Biochemist: Which surface of the target, a winged helix-turn-helix domain-containing protein from Bacteroidales, does this antibody Fv cover?

Structural biologist: Mainly a helix near the N-terminus, the loop after it, and the C-terminal tail. All the structures and binding changes here come from computer predictions, not measurements.

Biochemist: The target sequence is MNKEEIGLNAGMVWHLLSDNAKWSYRTLKEKAGLGDRELGAALGWLAREDKIEIHQEGDELYVSLGINIFIG

The starting antibody, numbered sequentially along each chain, is VH: QVQLQQPGSELVRPGASVKLSCKASGYDFKYHLMHWVKQRPGQGLEWIGNIFPGKGSENYNEKFKRKATLTVDTSSNTAYMELSSLTSEDSAVYFCTVDLSFYWGQGTSVTVSS VL: DVVMTQTPLSLPVSLGDQASISCRSSQSHEDDGYTNVVHWYLQKPGQSPKLLIYKTSYRVSGVPDRFSGSGSGTDFTLKISRVEAEDLGVYFCSQYYELRYTFGGGTKLEIK

Structure prediction before any mutation:
């Protein structure tokens, strides 16, 4: 897994997030078809760009679109 | 700044094919989903499909699956849509738009006439 | 397939009126933990569509606060508290589901 693959996975994950108000990590992983390492890196990329919100609720992580919907 | 550049118009004959272009600039083309949308005069918007340039993966509206073919050239940051077996029903404006459709091209007006 | 039904098709108003546009999704269920969202666009004459509201209620930066979006389940509403001349045009809702965008049929906001 390299930086280009992380960016590609991040792009794909981000477009899935517009599908629903909020995603559980487990459901997002299944829909994206990614392993934990791949999804974790993609979410890290998106979080650094302020494109997602991540919330811990009990033992489950939830992910939703953040306020930054712009490219870049 | 993000720009999606499309030719203004195309005049084509029935039964022919046309390949429309959408040249992207101002962002990293590979990482962002490109959509194509049809709008006939005075009509609503119809989503045709999308393509993810970095992987070349495509998704189509079933209505357009035999009409449209989406491709990209990542070396030129250009997305393409080929429309085949053209009829008068294909006369419309075709937009490209990226990701959550905040950025749109100006559209290409396709006119199918004999 | 998701179908988005907008009402009304045409909404004549006077400047300063409140306007309300409805969007109904054929995807009807909250089951499986799924919560539908919609996006709203304005297309002014001769222009490309412009995103106003995403995820039902979030205004794009620069969109006036007289625009508000709400709804849940299958029923969604865009409201304009005081219509201005720049608000005239055709409004579309959309949903992104199973890698597909589906657009509503549009609502033309026009002067009485």
């Amino acid at each position: 897994m390299n930086k280009e693959e992380i960016g590609l996975n991040a792009g794909m994950v981000w477009h899935l997030l517009s599908d629903n108000a909020k995603w559980s990590y487990r459901t997002l992983k299944e829909k994206a078809g990614l392993g934990d390492r791949e999804l974790g890196a993609a979410l890290g990329w998106l979080a650094r760009e302020d494109k997602i919100e991540i919330h811990q609720e009990g033992d489950e992580l939830y992910v939703s679109l953040g306020i930054n919907i712009f490219i870049g | 700044q993000v720009q999606l550049q499309q030719p203004g118009s195309e005049l084509v004959r029935p039964g022919a094919s046309v390949k429309l272009s959408c040249k992207a600039s101002g962002y990293d083309f590979k990482y962002h989903l490109m959509h194509w949308v049809k709008q006939r005069p005075g009509q609503g918007l119809e989503w045709i499909g999308n393509i993810f340039p970095g992987k070349g993966s495509e998704n189509y509206n079933e209505k357009f699956k035999r009409k449209a073919t989406l491709t990209v050239d990542t070396s030129s940051n250009t997305a393409y849509m080929e429309l085949s077996s053209l009829t008068s029903e294909d006369s419309a404006v075709y937009f490209c738009t990226v990701d959550l459709s905040f950025y749109w091209g100006q559209g290409t007006s396709v006119t199918v006439s004999s | 397939d998701v179908v988005m039904t907008q009402t009304p098709l045409s909404l004549p108003v006077s400047l300063g009126d409140q306007a309300s546009i409805s969007c109904r999704s054929s995807q009807s269920h909250e089951d499986d933990g799924y919560t539908n969202v919609v996006h709203w666009y304005l297309q002014k004459p001769g222009q490309s569509p412009k995103l106003l509201i995403y995820k039902t209620s979030y205004r794009v930066s620069g969109v006036p606060d007289r625009f508000s979006g709400s709804g849940s389940g299958t029923d969604f509403t865009l409201k304009i508290s005081r219509v201005e001349a720049e608000d005239l045009g055709v409004y579309f809702c959309s949903q992104y589901y199973e890698l597909r965008y589906t657009f509503g049929g549009g609502t033309k906001l026009e002067i009485k």

Could heavy L33→F, heavy F102→G and light V60→A together weaken the interaction?

Structural biologist: Yes, they likely weaken it. In CDR-H1, F33 adds target M12 to leucine's contact with H15. But glycine in CDR-H3 gives up target F70, light A60 loses a faint touch on target I69, and the pose shifts. No single mutation can be blamed, and the starting design remains the current lead.

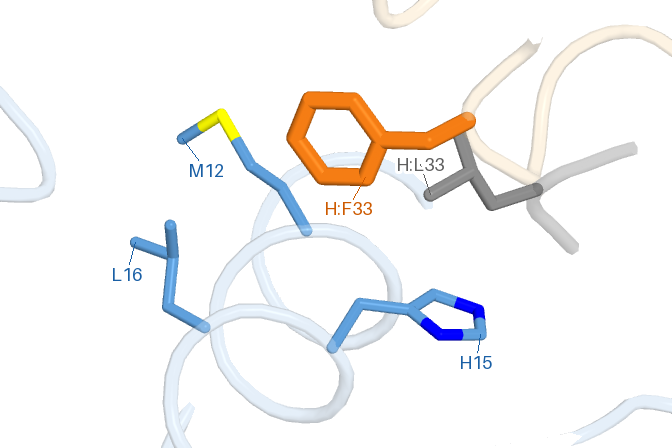
Heavy L33→F near target M12, H15 and L16, with the old side chain gray, the new one orange and target residues blue. Only one of the repeated predictions is pictured each time, with dashes for its possible hydrogen bonds; a bond that most other predictions lack is treated as absent in the text.

Biochemist: What happens to binding with light Y54→R?

Structural biologist: It is predicted to stay roughly unchanged. This framework tyrosine lies against target I69 and hydrogen-bonds to the I67 backbone. Arginine keeps only the I69 contact, and gains and losses elsewhere may balance out. Tyrosine stays.

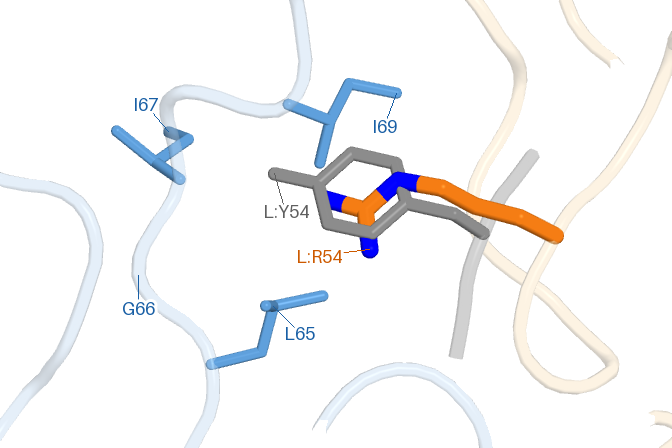
Light Y54→R beside target I67 and I69.

Biochemist: What verdict would you give heavy D99→N?

Structural biologist: Favourable; predicted binding goes up. In CDR-H3, aspartate rests against target W14, whereas asparagine meets F70 and I71 and hydrogen-bonds to the backbone of I69 and I71. A neutral amide can donate hydrogen bonds, unlike a carboxylate, and probably suits this hydrophobic tail better. This becomes the current lead.

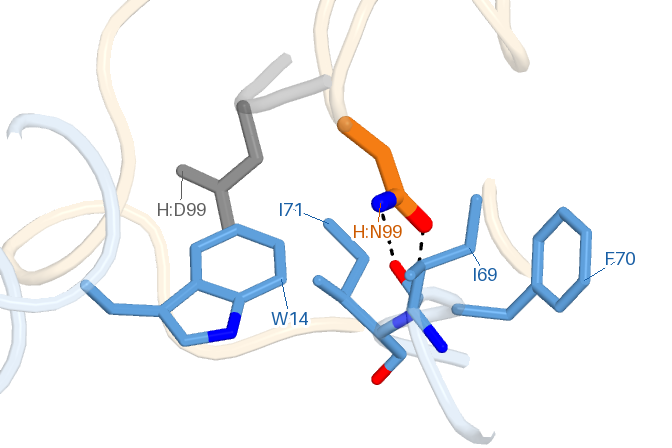
Heavy D99→N among target W14, I69, F70 and I71.

Biochemist: Do heavy L33→F, E58→T and L100→F make it a weaker binder?

Structural biologist: No, a stronger one in the model. F100 in CDR-H3 extends leucine's contact with target W14 to H15 and L65. F33 reaches target M12 as well as H15, though a backbone hydrogen bond to H15 goes. Position 58 in CDR-H2 has no consistent contact either way. The rings plausibly cover the helix more fully, but the gain belongs to the set, and all three carry forward.

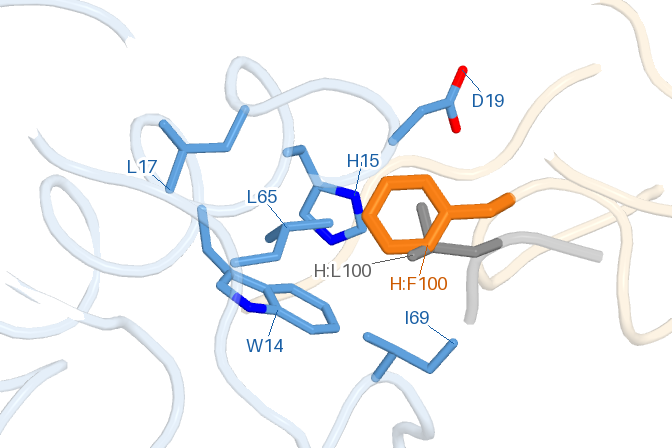
Heavy L100→F near target W14, H15 and L65.

Biochemist: Is the variant with heavy H32→S, heavy F100→L and light Y97→E an improvement?

Structural biologist: No, a predicted regression. Heavy H32 in CDR-H1 sits against target W14 and I71 and hydrogen-bonds to H15; serine only grazes H15 and I71. Heavy L100 keeps target W14 but trades H15 and L65 for S18. Light E97 loses tyrosine's marginal contact with target K31. Removing two rings from the helix could explain it, and none of these is kept.

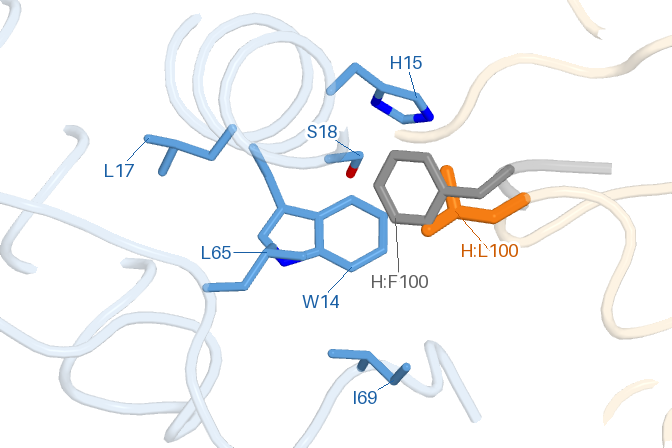
Heavy F100→L near target W14, H15, S18 and L65.

Biochemist: Does light Y54→K help or hurt?

Structural biologist: It is predicted to help. Lysine leaves target I69 and forms a salt bridge with D19 in the loop. Arginine made no such bridge, albeit in an earlier design, so the benefit seems to need a well-placed positive charge. K54 joins the current lead.

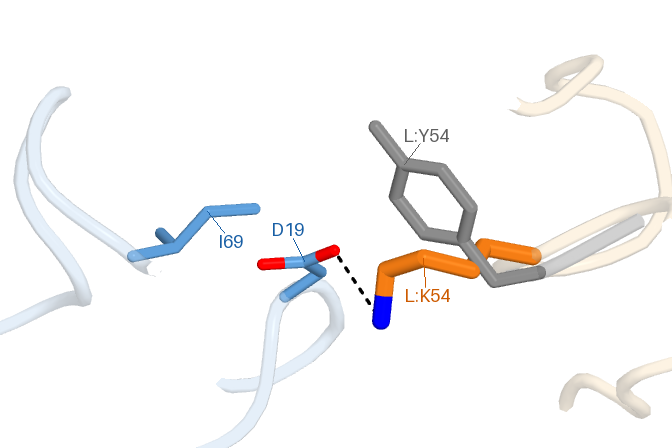
Light Y54→K with target D19 and I69.

Biochemist: Could heavy F100→L on its own weaken the interaction?

Structural biologist: Yes, it likely weakens it a great deal. Phenylalanine lies against target W14 and H15, while leucine reaches only S18. Neighbouring heavy N99 also loses target F70 and its hydrogen bond to I69. The ring appears both to cover the aromatic pair and to steady CDR-H3, so it stays.

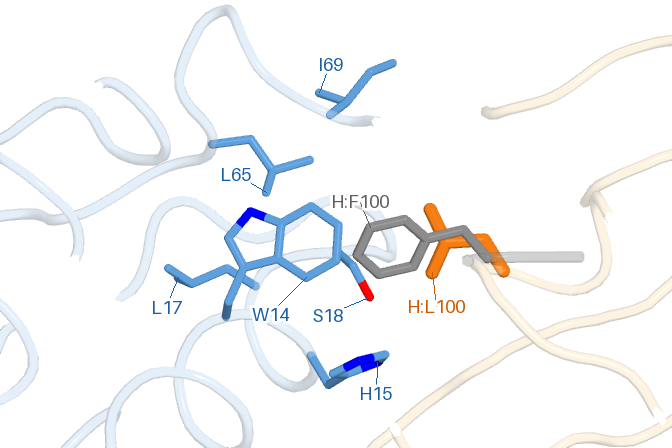
Heavy F100→L beside target W14, H15 and S18.

Biochemist: What happens if we go with light Y97→S?

Structural biologist: Predicted binding gets weaker. This CDR-L3 tyrosine only brushes target K31, and serine only brushes D19, which explains little. Elsewhere, light D31 loses its salt bridge to target K31, and light G33 its backbone hydrogen bond to target K22. Tyrosine may support CDR-L1, and it is retained.

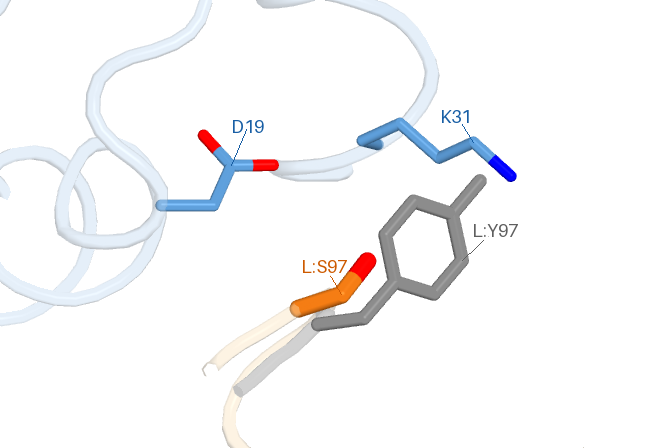
Light Y97→S with target D19 and K31.

Biochemist: Your verdict on heavy S57→G?

Structural biologist: Neutral; computed binding is flat. This CDR-H2 serine is at the fringe, just within reach of target M12, so glycine presumably has little to lose. The current lead stands.

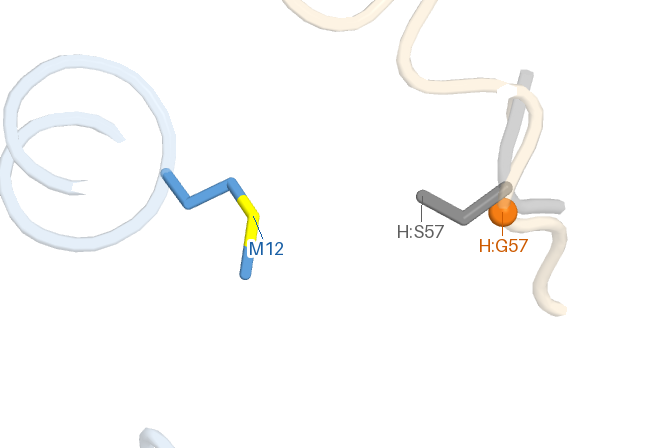
Heavy S57→G near target M12.

Biochemist: Does going back with heavy N99→D make it a weaker binder?

Structural biologist: Yes, much weaker by prediction. Aspartate still meets target F70 and I71 and hydrogen-bonds to the I71 backbone, but the bond to I69 disappears. So do heavy F102's contact with target I69 and light K54's bridge to target D19. That again argues for a neutral hydrogen-bond donor, and asparagine stays.

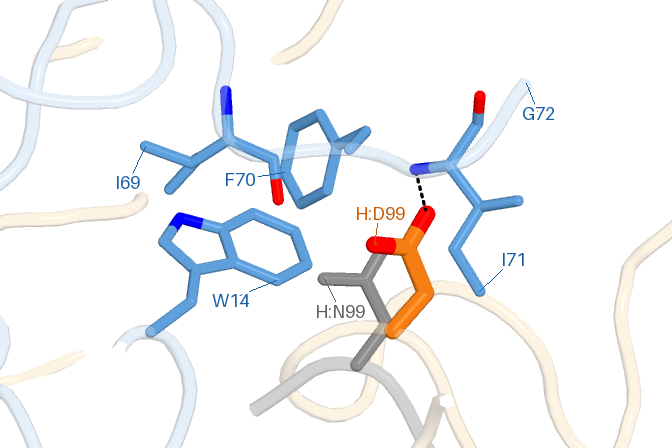
Heavy N99→D beside target I69, F70 and I71.

Biochemist: Does heavy Y31→N represent an improvement?

Structural biologist: No, a large predicted regression. The CDR-H1 tyrosine rests on target G7 and L8, whereas asparagine merely skims those two, G11 and H15. Glycine leaves a flat patch on a helix, which a broad ring probably covers better than a short amide. Some tail contacts also go, and the mutation is dropped.

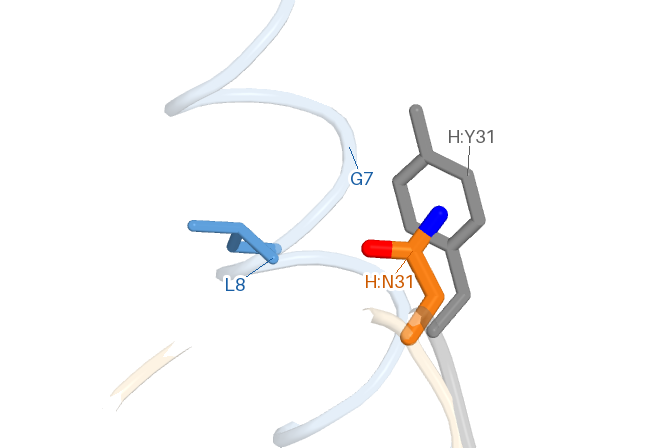
Heavy Y31→N against target G7 and L8.

Biochemist: Does light L99→G help or hurt?

Structural biologist: It hurts, according to the model. This CDR-L3 leucine covers target H15 and L16 at the helix's end. Glycine hardly reaches H15, and heavy H32 loses its hydrogen bond to that residue. Hydrophobic bulk seems useful here, so leucine remains.

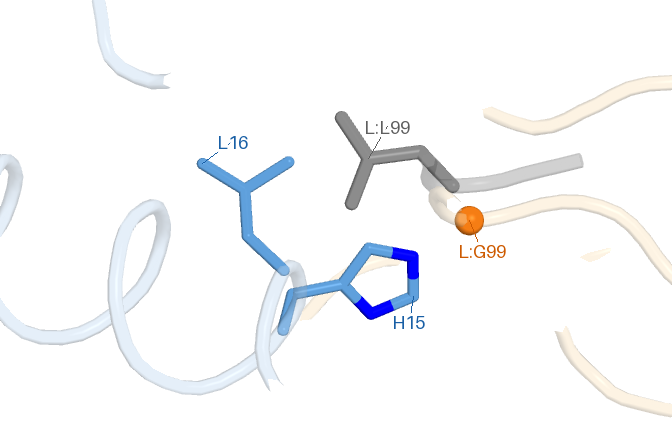
Light L99→G near target H15 and L16.

Biochemist: Could heavy S57→Q, light K54→Y and light E98→D weaken the interaction?

Structural biologist: Yes, they are expected to. Heavy Q57 is as peripheral to target M12 as serine. Light Y54 swaps the bridge with target D19 for contact with I69. In CDR-L3, D98 preserves glutamate's bridge to target K31, though light D31 loses its own. Given the earlier round with lysine, position 54 is a likely contributor, but the others may matter too. The set is discarded.

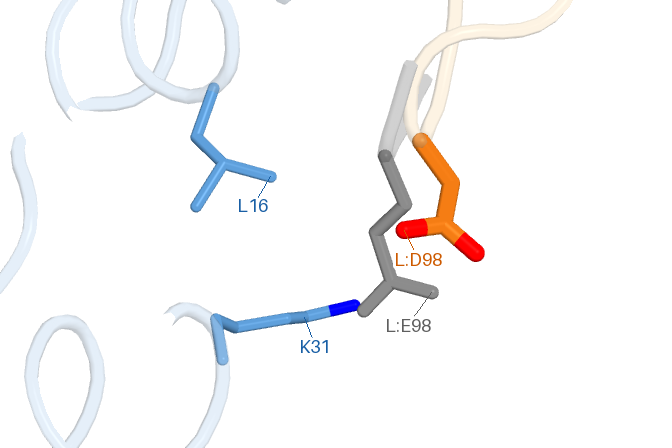
Light E98→D near target L16 and K31.

Biochemist: What happens to binding with light Y34→R?

Structural biologist: It gets weaker in the prediction. The CDR-L1 tyrosine leans on target N20, while arginine moves to A21 and W23. The light chain loses its bridges to target D19 and K31 and a backbone hydrogen bond to K22, suggesting that the new contacts come at the cost of the loop's fit. Tyrosine stays.

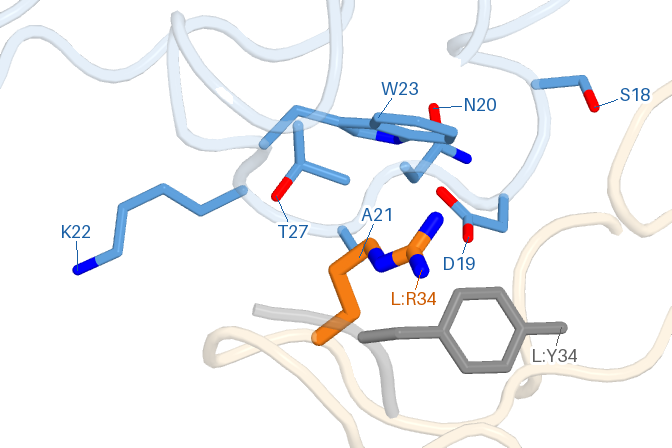
Light Y34→R along target N20, A21 and W23.

Biochemist: What verdict would you give heavy F52→E?

Structural biologist: Strongly unfavourable; predicted binding falls sharply. In CDR-H2, phenylalanine sits over target L8, G11 and M12, but glutamate makes only glancing contact with L8 and M12. This nonpolar patch offers a carboxylate no partner, which probably explains the drop. The current lead is unchanged.

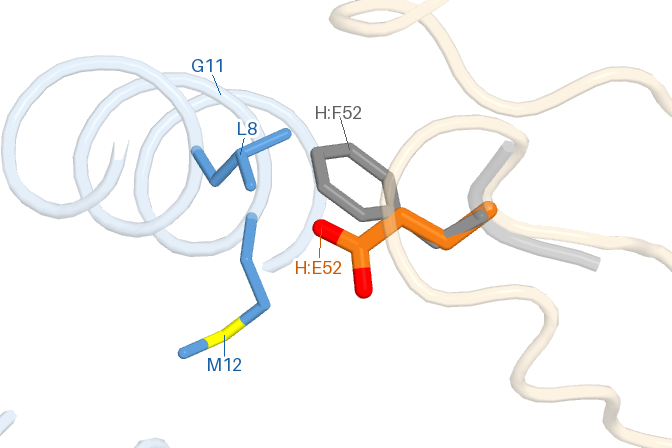
Heavy F52→E over target L8, G11 and M12.

Biochemist: Does heavy F102→G alone make it a weaker binder?

Structural biologist: Yes, the model makes it far weaker. Phenylalanine nestles against target I69 and F70, and glycine holds neither. Heavy V98 also loses target I71, and the light-chain bridges from D31 and K54 break. The ring seems to anchor the tail, and its loss may have contributed to the first round's result. It stays.

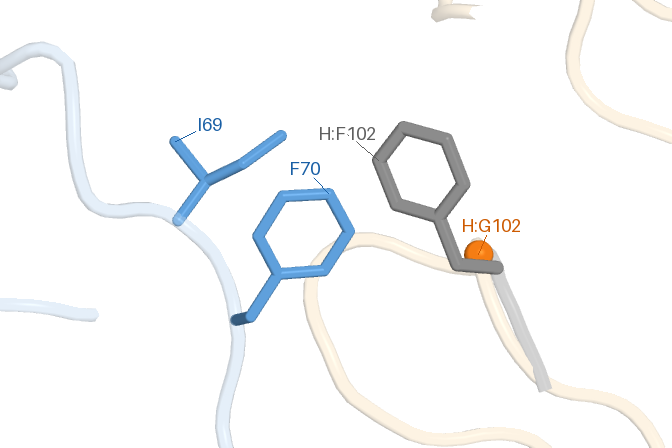
Heavy F102→G beside target I69 and F70.

Biochemist: Which design comes out best overall?

Structural biologist: The one with heavy L33→F, E58→T, D99→N and L100→F, plus light Y54→K. It is predicted to bind far better than the starting antibody, with a confidently modelled interface.

Its sequence is VH: QVQLQQPGSELVRPGASVKLSCKASGYDFKYHFMHWVKQRPGQGLEWIGNIFPGKGSTNYNEKFKRKATLTVDTSSNTAYMELSSLTSEDSAVYFCTVNFSFYWGQGTSVTVSS VL: DVVMTQTPLSLPVSLGDQASISCRSSQSHEDDGYTNVVHWYLQKPGQSPKLLIKKTSYRVSGVPDRFSGSGSGTDFTLKISRVEAEDLGVYFCSQYYELRYTFGGGTKLEIK

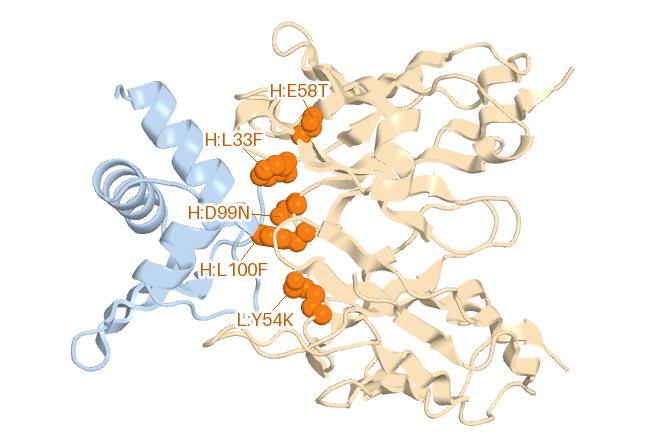
The final complex, with the target pale blue, the binder pale orange and side chains that differ from the start as orange spheres.

Biochemist: So what does this target want from a binder?

Structural biologist: The predictions favour aromatic cover along its helix: heavy Y31 on target G7 and L8, heavy F52 on target L8, G11 and M12, and heavy F100 on target W14 and H15. Hydrophobic light L99 covers the helix's end. Heavy H32 and F33 also touch the helix, though neither is tested alone.

At the tail, they favour a ring at heavy 102 against target I69 and F70, and a neutral amide at heavy 99 for backbone hydrogen bonds. Charges fit where they have partners: light K54 with target D19, and light D31 and E98 with target K31. Tyrosines at light 34 and 97 appear to support that polar side, while heavy 57 tolerates glycine.

The predictions argue against shrinking the hydrophobic anchors, even from phenylalanine to leucine at heavy 100, against arginine at light 34, and against acidic side chains at heavy 52 or 99, where the target presents a nonpolar surface.